# A nanobody on the strands and loops of a PLAT domain

The surface we are looking at is a set of beta strands, bordered by loops and by a stretch near the end of the chain. It belongs to a PLAT domain-containing protein from seed plants, and our nanobody covers it with its CDR loops and part of its framework.

Here is the target: MGTRVNDHHLLFFFALILSSAIVAQSDDCVYTVYVRTGWIMKAGTDSIISLTLYSEDGDYMEISNLETWGGLMEDGHDYFERTNLDIFSGRGRCLKTAVCAMNLTSDGSGPHHGWYCDNVEVTSTGAHISCAQKQFSVGQWIALDSPPYELTAIRNECPSDLKNHRKDQQQQQIPSDLGHLTDT

And here is the starting nanobody: EVQVVESGGGLVQPGGSLRLSCAASGFTLTDFRIALGWYRQAPGNQHERVAIIAGSGTIVYPDSVKGRFTISRDNAKNTGYLQMNSLKSEDTAVYYCATQPLWGYLEGAYYWGQGTQVTVSS

The two are predicted to dock like this:
Amino acid sequence: MGTRVNDHHLLFFFALILSSAIVAQSDDCVYTVYVRTGWIMKAGTDSIISLTLYSEDGDYMEISNLETWGGLMEDGHDYFERTNLDIFSGRGRCLKTAVCAMNLTSDGSGPHHGWYCDNVEVTSTGAHISCAQKQFSVGQWIALDSPPYELTAIRNECPSDLKNHRKDQQQQQIPSDLGHLTDT
Amino acid sequence: EVQVVESGGGLVQPGGSLRLSCAASGFTLTDFRIALGWYRQAPGNQHERVAIIAGSGTIVYPDSVKGRFTISRDNAKNTGYLQMNSLKSEDTAVYYCATQPLWGYLEGAYYWGQGTQVTVSS
């Protein structure tokens, strides 16, 4: 029954210190994303473009809207227009290993909803992490009305199979003759 | 768990109509990042896209069904629909709906239902 005031203060103090230490150890990394829109006619888009970056072991960092997250071009700039090199930079949680995969997605909004993306390059750095760089070749439409008729492009160049690390999205057996499903 | 279940198939005469349903669970169809599609496959053929609606509401149809088929969704029921009018014998197929939840997957897989048979014959 005896409550020792020093013990409760010490436990409360430890809880506060642990909470502060957890927050203080929640380091962000700086990511810079370079996106090249292709030269093909109507390559540009008005749609919202999102990017999820993955490291080994299924760790990921999600950017729901590249433009609002970190658009670096001047005010009024028309992002993702034909031939553009658009540059985005922002903070995000640090990944445990270097970026090796991505999910690049359009929401299909706006009057020019198709997009031809040539490539995505990502650089990342943090206080205790060496600067790293990864380039992903895309070279495809991200569009409802042009082959491959998908709003998502996935590039997985990780040394390990990420499928074993991502089980939040359960999948039923899918007919295998859809080419985009068999390539990933 | 993300699931879609198709229903509403059946036998109809040429010129008839059917309405297919796609009941979704484990996500909402109104998420701006999720596209819903209807696809069909006749025996011996590849899958053919017949309608797609983006999470934003943008809709695309191929020429083969444009003007005859209408894709829609009902937010309150978390259900997508395909209204098929002026049906032709060449519309006979198994119809599938598919969705592409954005977050958390790298397998490139769409989530497909089991399909519903549509047969158009006199």
């Amino acid at each position: 029954m005896g409550t020792r005031v020093n013990d409760h203060h010490l436990l409360f103090f430890f809880a506060l210190i642990l909470s502060s230490a957890i927050v203080a150890q929640s380091d962000d990394c700086v990511y810079t994303v370079y996106v090249r829109t292709g030269w093909i006619m109507k390559a540009g888009t008005d749609s919202i473009i999102s990017l999820t970056l993955y490291s080994e072991d299924g760790d990921y960092m999600e950017i729901s809207n590249l433009e609002t997250w970190g658009g670096l071009m001047e005010d009024g700039h028309d992002y993702f227009e034909r031939t553009n090199l658009d540059i985005f930079s922002g903070r995000g949680r640090c990944l445990k290993t270097a970026v090796c995969a991505m999910n690049l997605t359009s929401d299909g909004s706006g009057p020019h909803h198709g997009w031809y993306c040539d490539n995505v390059e990502v650089t990342s750095t943090g206080a205790h992490i060496s600067c790293a760089q990864k380039q992903f070749s895309v070279g495809q439409w991200i569009a409802l009305d042009s082959p491959p008729y998908e709003l998502t492009a996935i590039r997985n160049e990780c040394p390990s199979d990420l499928k074993n690390h991502r089980k939040d999205q359960q999948q039923q057996q899918i007919p295998s003759d859809l080419g985009h499903l068999t390539d990933t | 768990e993300v699931q879609v279940v198709e229903s509403g198939g059946g036998l109809v005469q040429p010129g008839g109509s059917l309405r297919l349903s796609c009941a979704a669970s484990g996500f909402t169809l109104t998420d701006f990042r999720i596209a819903l599609g209807w696809y069909r496959q006749a025996p011996g053929n590849q899958h053919e896209r017949v309608a797609i609606i983006a999470g934003s509401g943008t809709i695309v149809y191929p020429d083969s069904v444009k003007g005859r088929f209408t894709i829609s969704r009902d937010n309150a029921k978390n259900t997508g629909y395909l209204q098929m009018n002026s049906l032709k014998s060449e519309d006979t197929a198994v119809y599938y709906c598919a969705t592409q939840p954005l977050w958390g997957y790298l397998e490139g897989a769409y989530y497909w239902g089991q399909g519903t048979q549509v047969t158009v014959s006199s």

Every structure and binding effect we discuss comes from computation, with nothing measured. Residues are numbered sequentially along each chain, without an antibody numbering scheme. Substitutions are always in the nanobody, and each mutant is compared with the template, meaning the best design so far.

## CDR2 and the far side of CDR3

We begin with V60H and G108K together. Swapped into the template, the pair boosts predicted binding, and both are carried forward.

In CDR2, V60 rests against target L144 and D145. Histidine keeps that packing and adds a hydrogen bond to the L144 backbone, which a valine side chain cannot make. In CDR3, G108 only grazes target I154 and H180, and lysine is similarly light on target E150, T152 and I154. The pose shifts, and framework R49 gains a hydrogen bond to the backbone of target Y149. The added bonds may explain the gain, but we cannot credit either substitution alone.

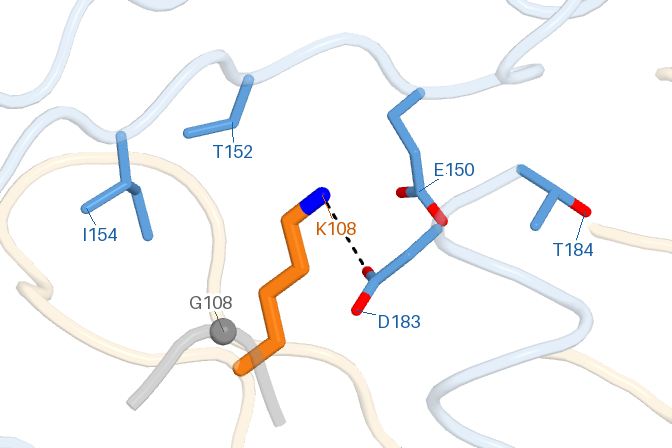
G108K near target E150, T152 and I154, with the old side chain in gray, the new one in orange and target residues in blue. The close-ups each come from a single predicted structure, whose polar contacts are dashed; the discussion ignores those that don't recur across predictions.

If we make Y111W, the mutant is predicted to roughly match the template, so tyrosine stays.

In this template, Y111 has no lasting contact with the target. Tryptophan reaches target Q170 and Q171 and hydrogen-bonds to the Q170 backbone. Those extra contacts bring no clear benefit, perhaps because this stretch near the target's end offers little support.

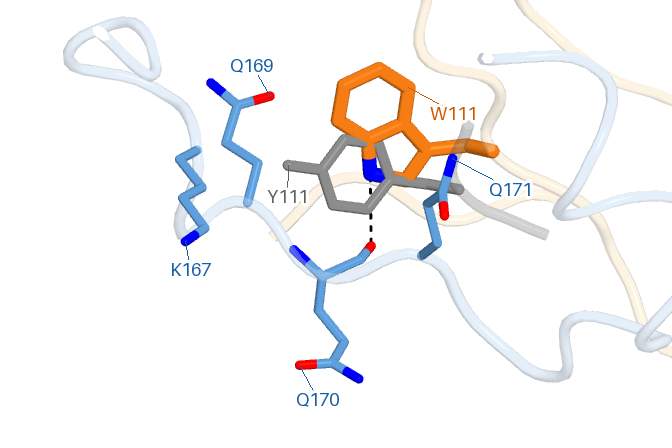
Y111W beside target K167, Q169, Q170 and Q171.

## CDR3 across the strands

G104A is computed to be unfavorable for binding, and we keep glycine.

The backbone of G104 hydrogen-bonds to target Y54. With alanine, the nanobody cannot be placed reliably, so we have no new contacts to read. Glycine takes little room and allows backbone angles that other residues resist, and either property could matter here.

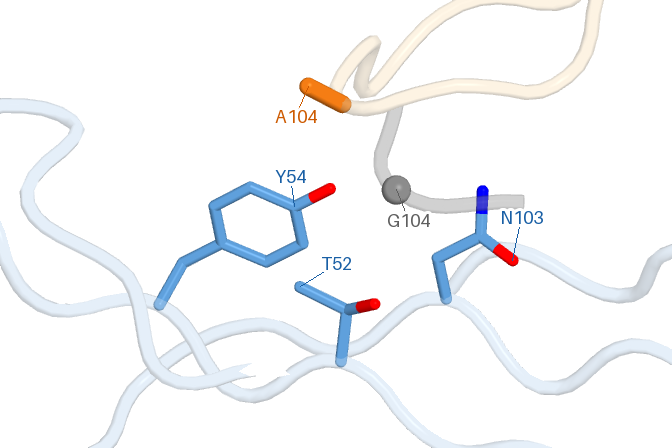
G104A near target T52, Y54 and N103.

Introduced into the template, W103R strengthens modelled binding, and this mutant becomes the template.

Tryptophan lies against target S50 and S64, a large aromatic ring on small polar side chains. Arginine keeps the contact with S64, reaches target T105 and forms a salt bridge with target E62. A flexible, positively charged side chain seems a better partner for this polar, acidic patch.

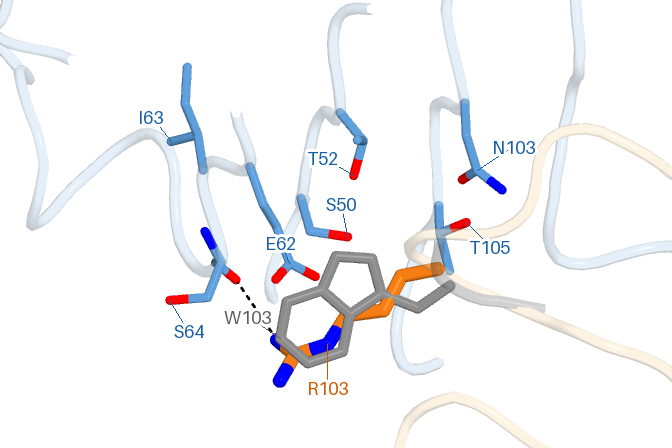
W103R among target S50, E62, S64 and T105.

With E107N in place, we expect the mutant to bind about as well as the template, which stays unchanged.

Glutamate just brushes target I154 and N164, while asparagine brushes target I154, Q169 and Q172. The nanobody moves, and its framework H47 leaves target L178. Neither side chain at 107 is firmly engaged, which may be why removing the charge matters so little.

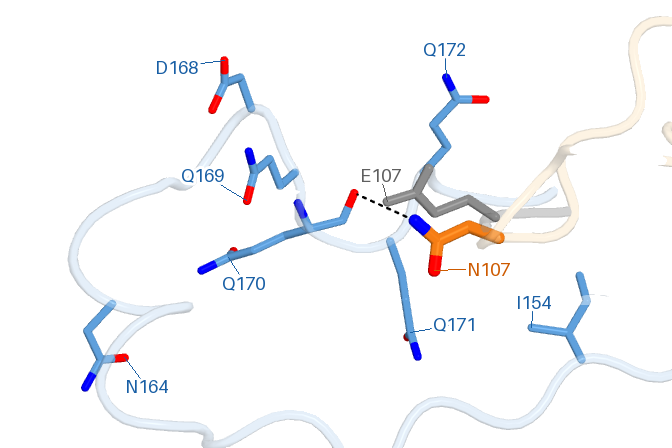
E107N near target I154, N164, Q169 and Q172.

G104Q is unfavorable for predicted binding, so glycine remains.

Glutamine preserves the backbone hydrogen bond to target Y54, but the pose changes and the longer side chain adds no contact. Taken with the alanine mutant, this suggests that glycine matters for the shape or fit of the loop, beyond the bond itself.

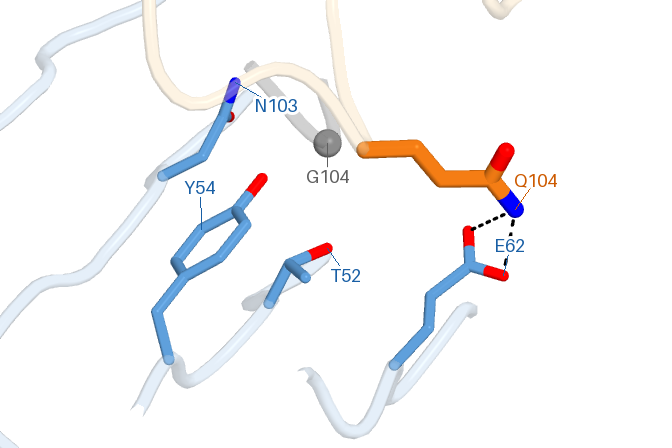
G104Q beside target T52, Y54, E62 and N103.

## Nonpolar contacts in CDR3 and CDR2

Placed in the template, L106W severely impairs computed binding and is set aside.

L106 sits against target Y54 and N156. The tryptophan mutant yields no trustworthy arrangement of the complex. We can only infer that its broad, rigid ring fits poorly in the space leucine occupies.

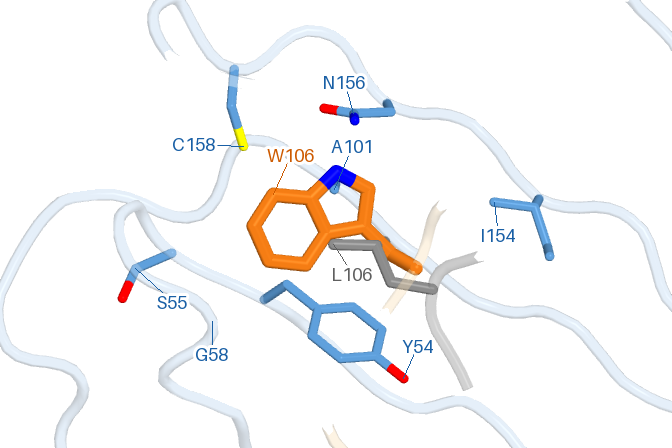
L106W among target Y54, A101, I154 and N156.

If I52L goes ahead, the template is predicted to be the better binder by far, so we retain isoleucine.

I52, in CDR2, presses against target L144, whereas the leucine mutant has no dependable pose. These side chains have the same size and similar hydrophobicity, but isoleucine branches closer to the backbone. That shape may matter for meeting L144 or for supporting CDR2 itself.

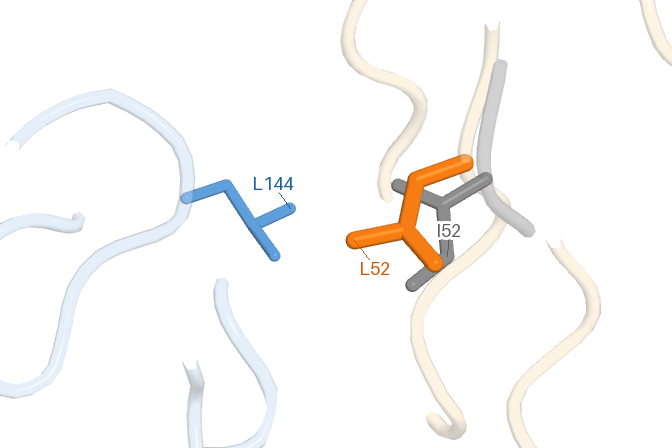
I52L beside target L144, with the mutant laid onto the earlier design's pose.

L106Q is strongly unfavorable for modelled binding, and leucine stays.

Glutamine gives up leucine's packing against target Y54 and N156 and hydrogen-bonds to target D161 instead. As the pose changes, nanobody Y105 meets target A101 and N156. However, nanobody R103 loses target E62 and T105, and G104 loses its bond to target Y54. A polar side chain here appears to find a different partner at the expense of its neighbors' contacts.

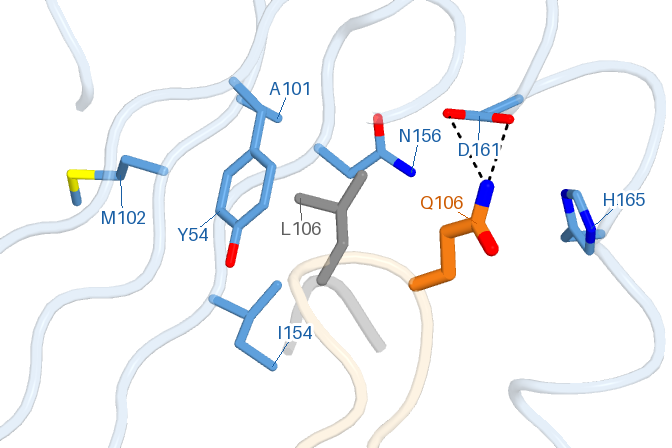
L106Q near target Y54, I154, N156 and D161.

## Along the CDR3 loop

Swapped into the template, R103N weakens predicted binding, so we keep arginine.

Arginine pairs with target E62 and lies along target S64 and T105. Asparagine, shorter and uncharged, holds on to nothing consistently. Nanobody L106 gains contact with target I154, apparently too little to compensate. Together with the tryptophan comparison, this points to a need for reach and positive charge.

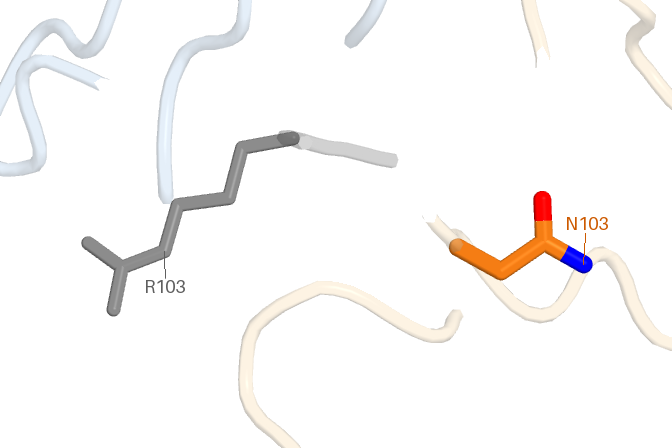
R103N with the old binder laid onto the new pose and no target residue close enough to draw.

If we make A109I, the template is expected to be outperformed as a binder, and we carry isoleucine forward.

Neither alanine nor isoleucine makes a persistent contact with the target. The pose shifts, and nanobody K108 loses its packing against target I154, so the contacts do not explain the gain. One possibility is that the branched side chain restricts CDR3 in a useful way.

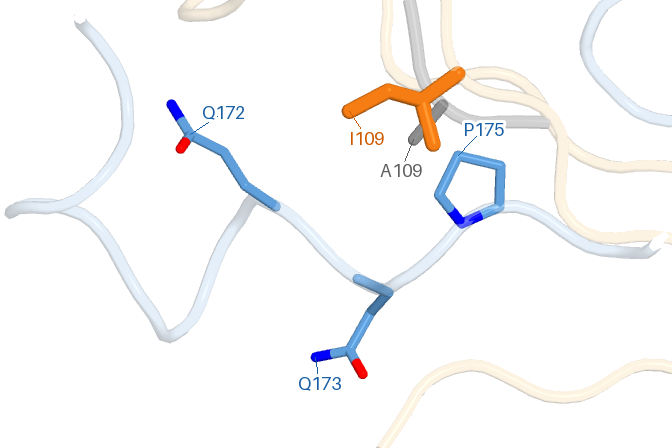
A109I near target Q172, Q173 and P175, with the old binder laid onto the new pose.

## CDR1

F32T is predicted to be unfavorable for binding, and phenylalanine stays.

Neither residue touches the target steadily, although the nanobody settles differently after the substitution. The contacts offer no explanation. The aromatic ring might support CDR1 in a way that a small polar side chain cannot.

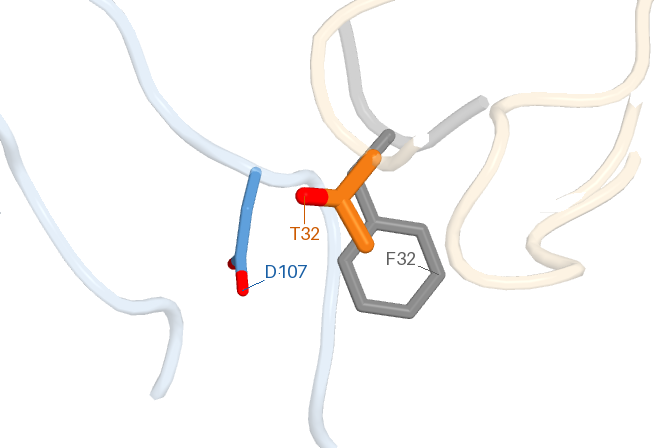
F32T near target D107.

Introduced into the template, I34Y improves computed binding, and we adopt it.

Position 34 has no stable target contact before or after. Elsewhere, nanobody F32 now rests on target D107, and nanobody S56 gains a hydrogen bond to the backbone of target G108. Tyrosine may therefore act indirectly, adjusting how CDR1 and CDR2 meet this target loop.

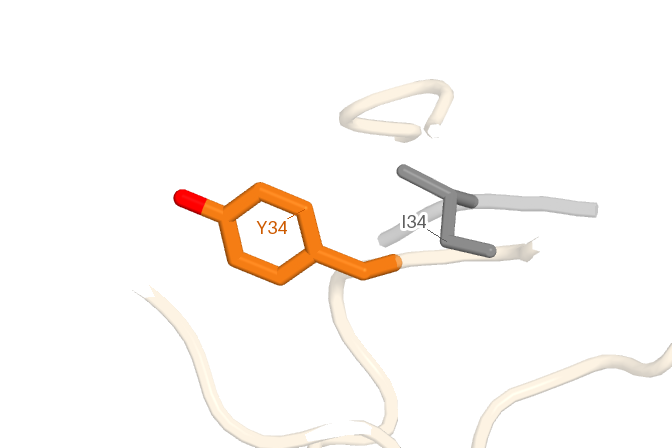
I34Y, with no target residue close enough to draw.

## The strand face and its neighboring loop

If L106N goes ahead, the template is predicted to remain much the better binder, so we keep leucine.

In this template, leucine nestles against target Y54, A101 and I154, a largely nonpolar patch. Asparagine instead hydrogen-bonds to target N156 and touches target H165. The pose moves, giving nanobody L102, G104 and Y105 new contacts. Meanwhile, L102 loses its backbone bond to target T152, and R103 loses its links to target E62 and the S64 backbone. As with glutamine, a polar amide seems to unseat the loop.

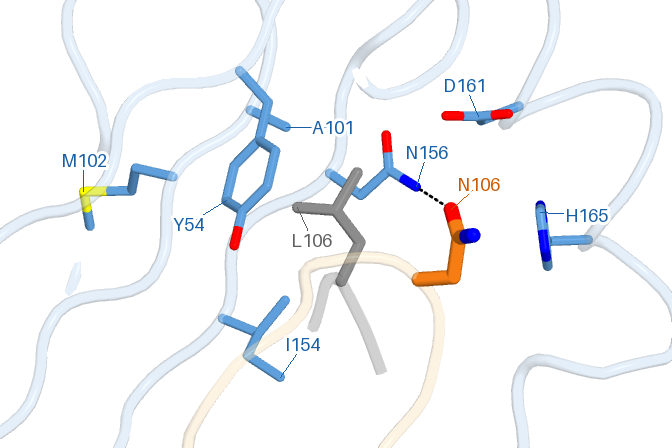
L106N among target Y54, A101, I154, N156 and H165.

S56F and G104Y together are strongly unfavorable for modelled binding, and neither is kept.

S56 hydrogen-bonds to the backbone of target D107 and G108 and touches target S109. Phenylalanine has no hydroxyl and simply leans on D107. Tyrosine at 104 retains the backbone bond to target Y54 and adds packing and a hydrogen bond with target E62, while nanobody R103 loses its bond to the target S64 backbone. Losing serine's bonds and replacing glycine could each hurt, but this mutant cannot separate them.

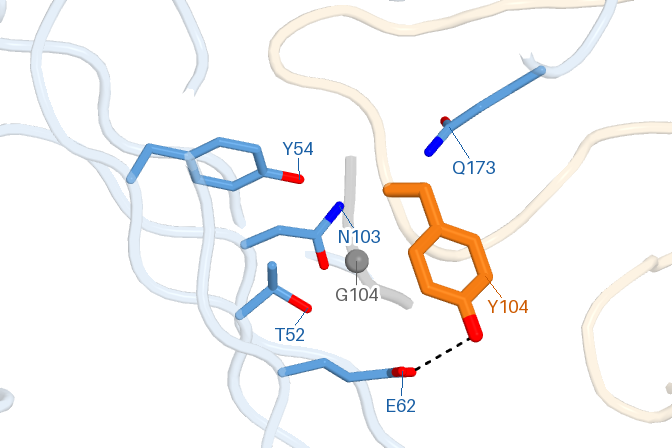
G104Y beside target T52, Y54, E62 and N103.

Swapped in together, L106F and Y110I impair predicted binding, leaving the template as it is.

Phenylalanine keeps leucine's contact with target Y54 but trades target A101 and I154 for L162. Y110 hydrogen-bonds to target E150, which an isoleucine side chain cannot do, and I110 merely skims target Q172. The cost could come from the altered packing, the missing bond or both.

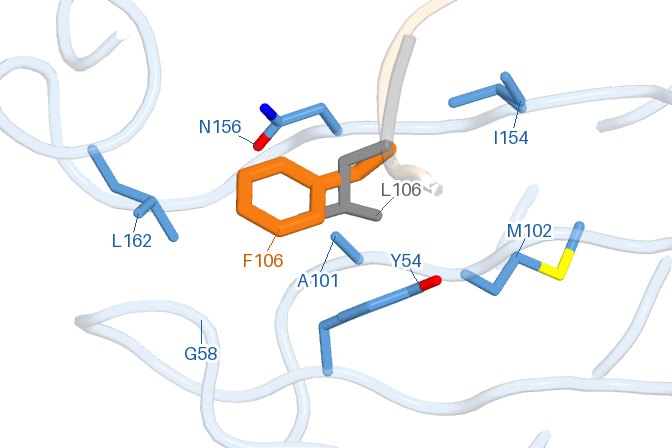
L106F among target Y54, A101, I154 and L162.

If we make L102P, the template is expected to bind far better than the mutant, so leucine stays.

The backbone of L102 hydrogen-bonds to target N103, T105 and T152, and the residue rests against target L151. Proline retains only the N103 bond. In the shifted pose, nanobody Q100 loses its bond to target E150 and R103 loses its bond to the target S64 backbone, although nanobody E1 and Y111 now reach target Q170. Proline lacks an amide hydrogen and constrains the chain, which plausibly disrupts a segment that binds through its backbone.

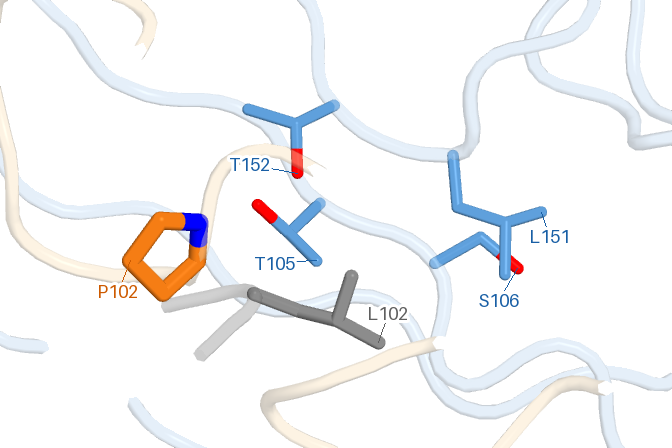
L102P near target T105, S106, L151 and T152.

## The interface as a whole

The best design in this series is the I34Y mutant, which also carries V60H, W103R, G108K and A109I. It is predicted to bind far better than the starting nanobody, and its interface is modelled with confidence.

Here is its sequence: EVQVVESGGGLVQPGGSLRLSCAASGFTLTDFRYALGWYRQAPGNQHERVAIIAGSGTIHYPDSVKGRFTISRDNAKNTGYLQMNSLKSEDTAVYYCATQPLRGYLEKIYYWGQGTQVTVSS

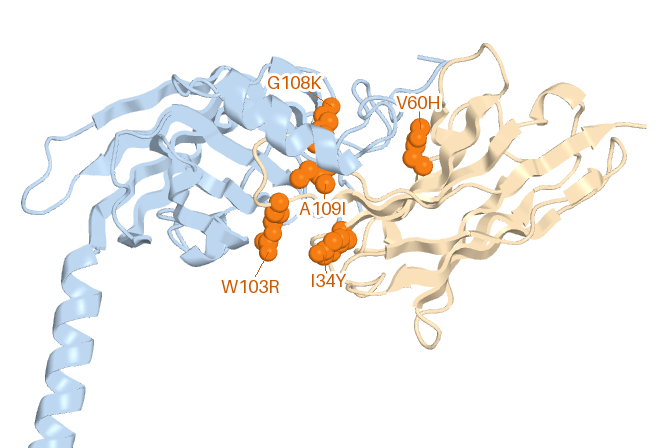
The whole final complex, with the target in pale blue, the nanobody in pale orange and side chains that differ from the start as orange spheres.

So what does this target want? The predictions favor a CDR3 that lays its backbone against the target's strands, with leucine at 102 and glycine at 104. They favor a long, positive side chain at 103 for target E62, and a medium-sized nonpolar one, leucine, at 106 for target Y54, A101 and I154. In the best design, the polar or charged side chains of nanobody Q100, K108 and Y110 also gather around target E150.

In CDR2, the favored arrangement puts I52 and H60 against target L144, while the small hydroxyl-bearing S56 and T58 bond to the backbone around target G108. The predictions also prefer aromatics at nanobody positions 32 and 34 and isoleucine at 109, possibly for loop support.

They argue against proline at 102, asparagine at 103, replacing glycine at 104, and polar amides or tryptophan at 106. At 52, they discourage even the small step from isoleucine to leucine.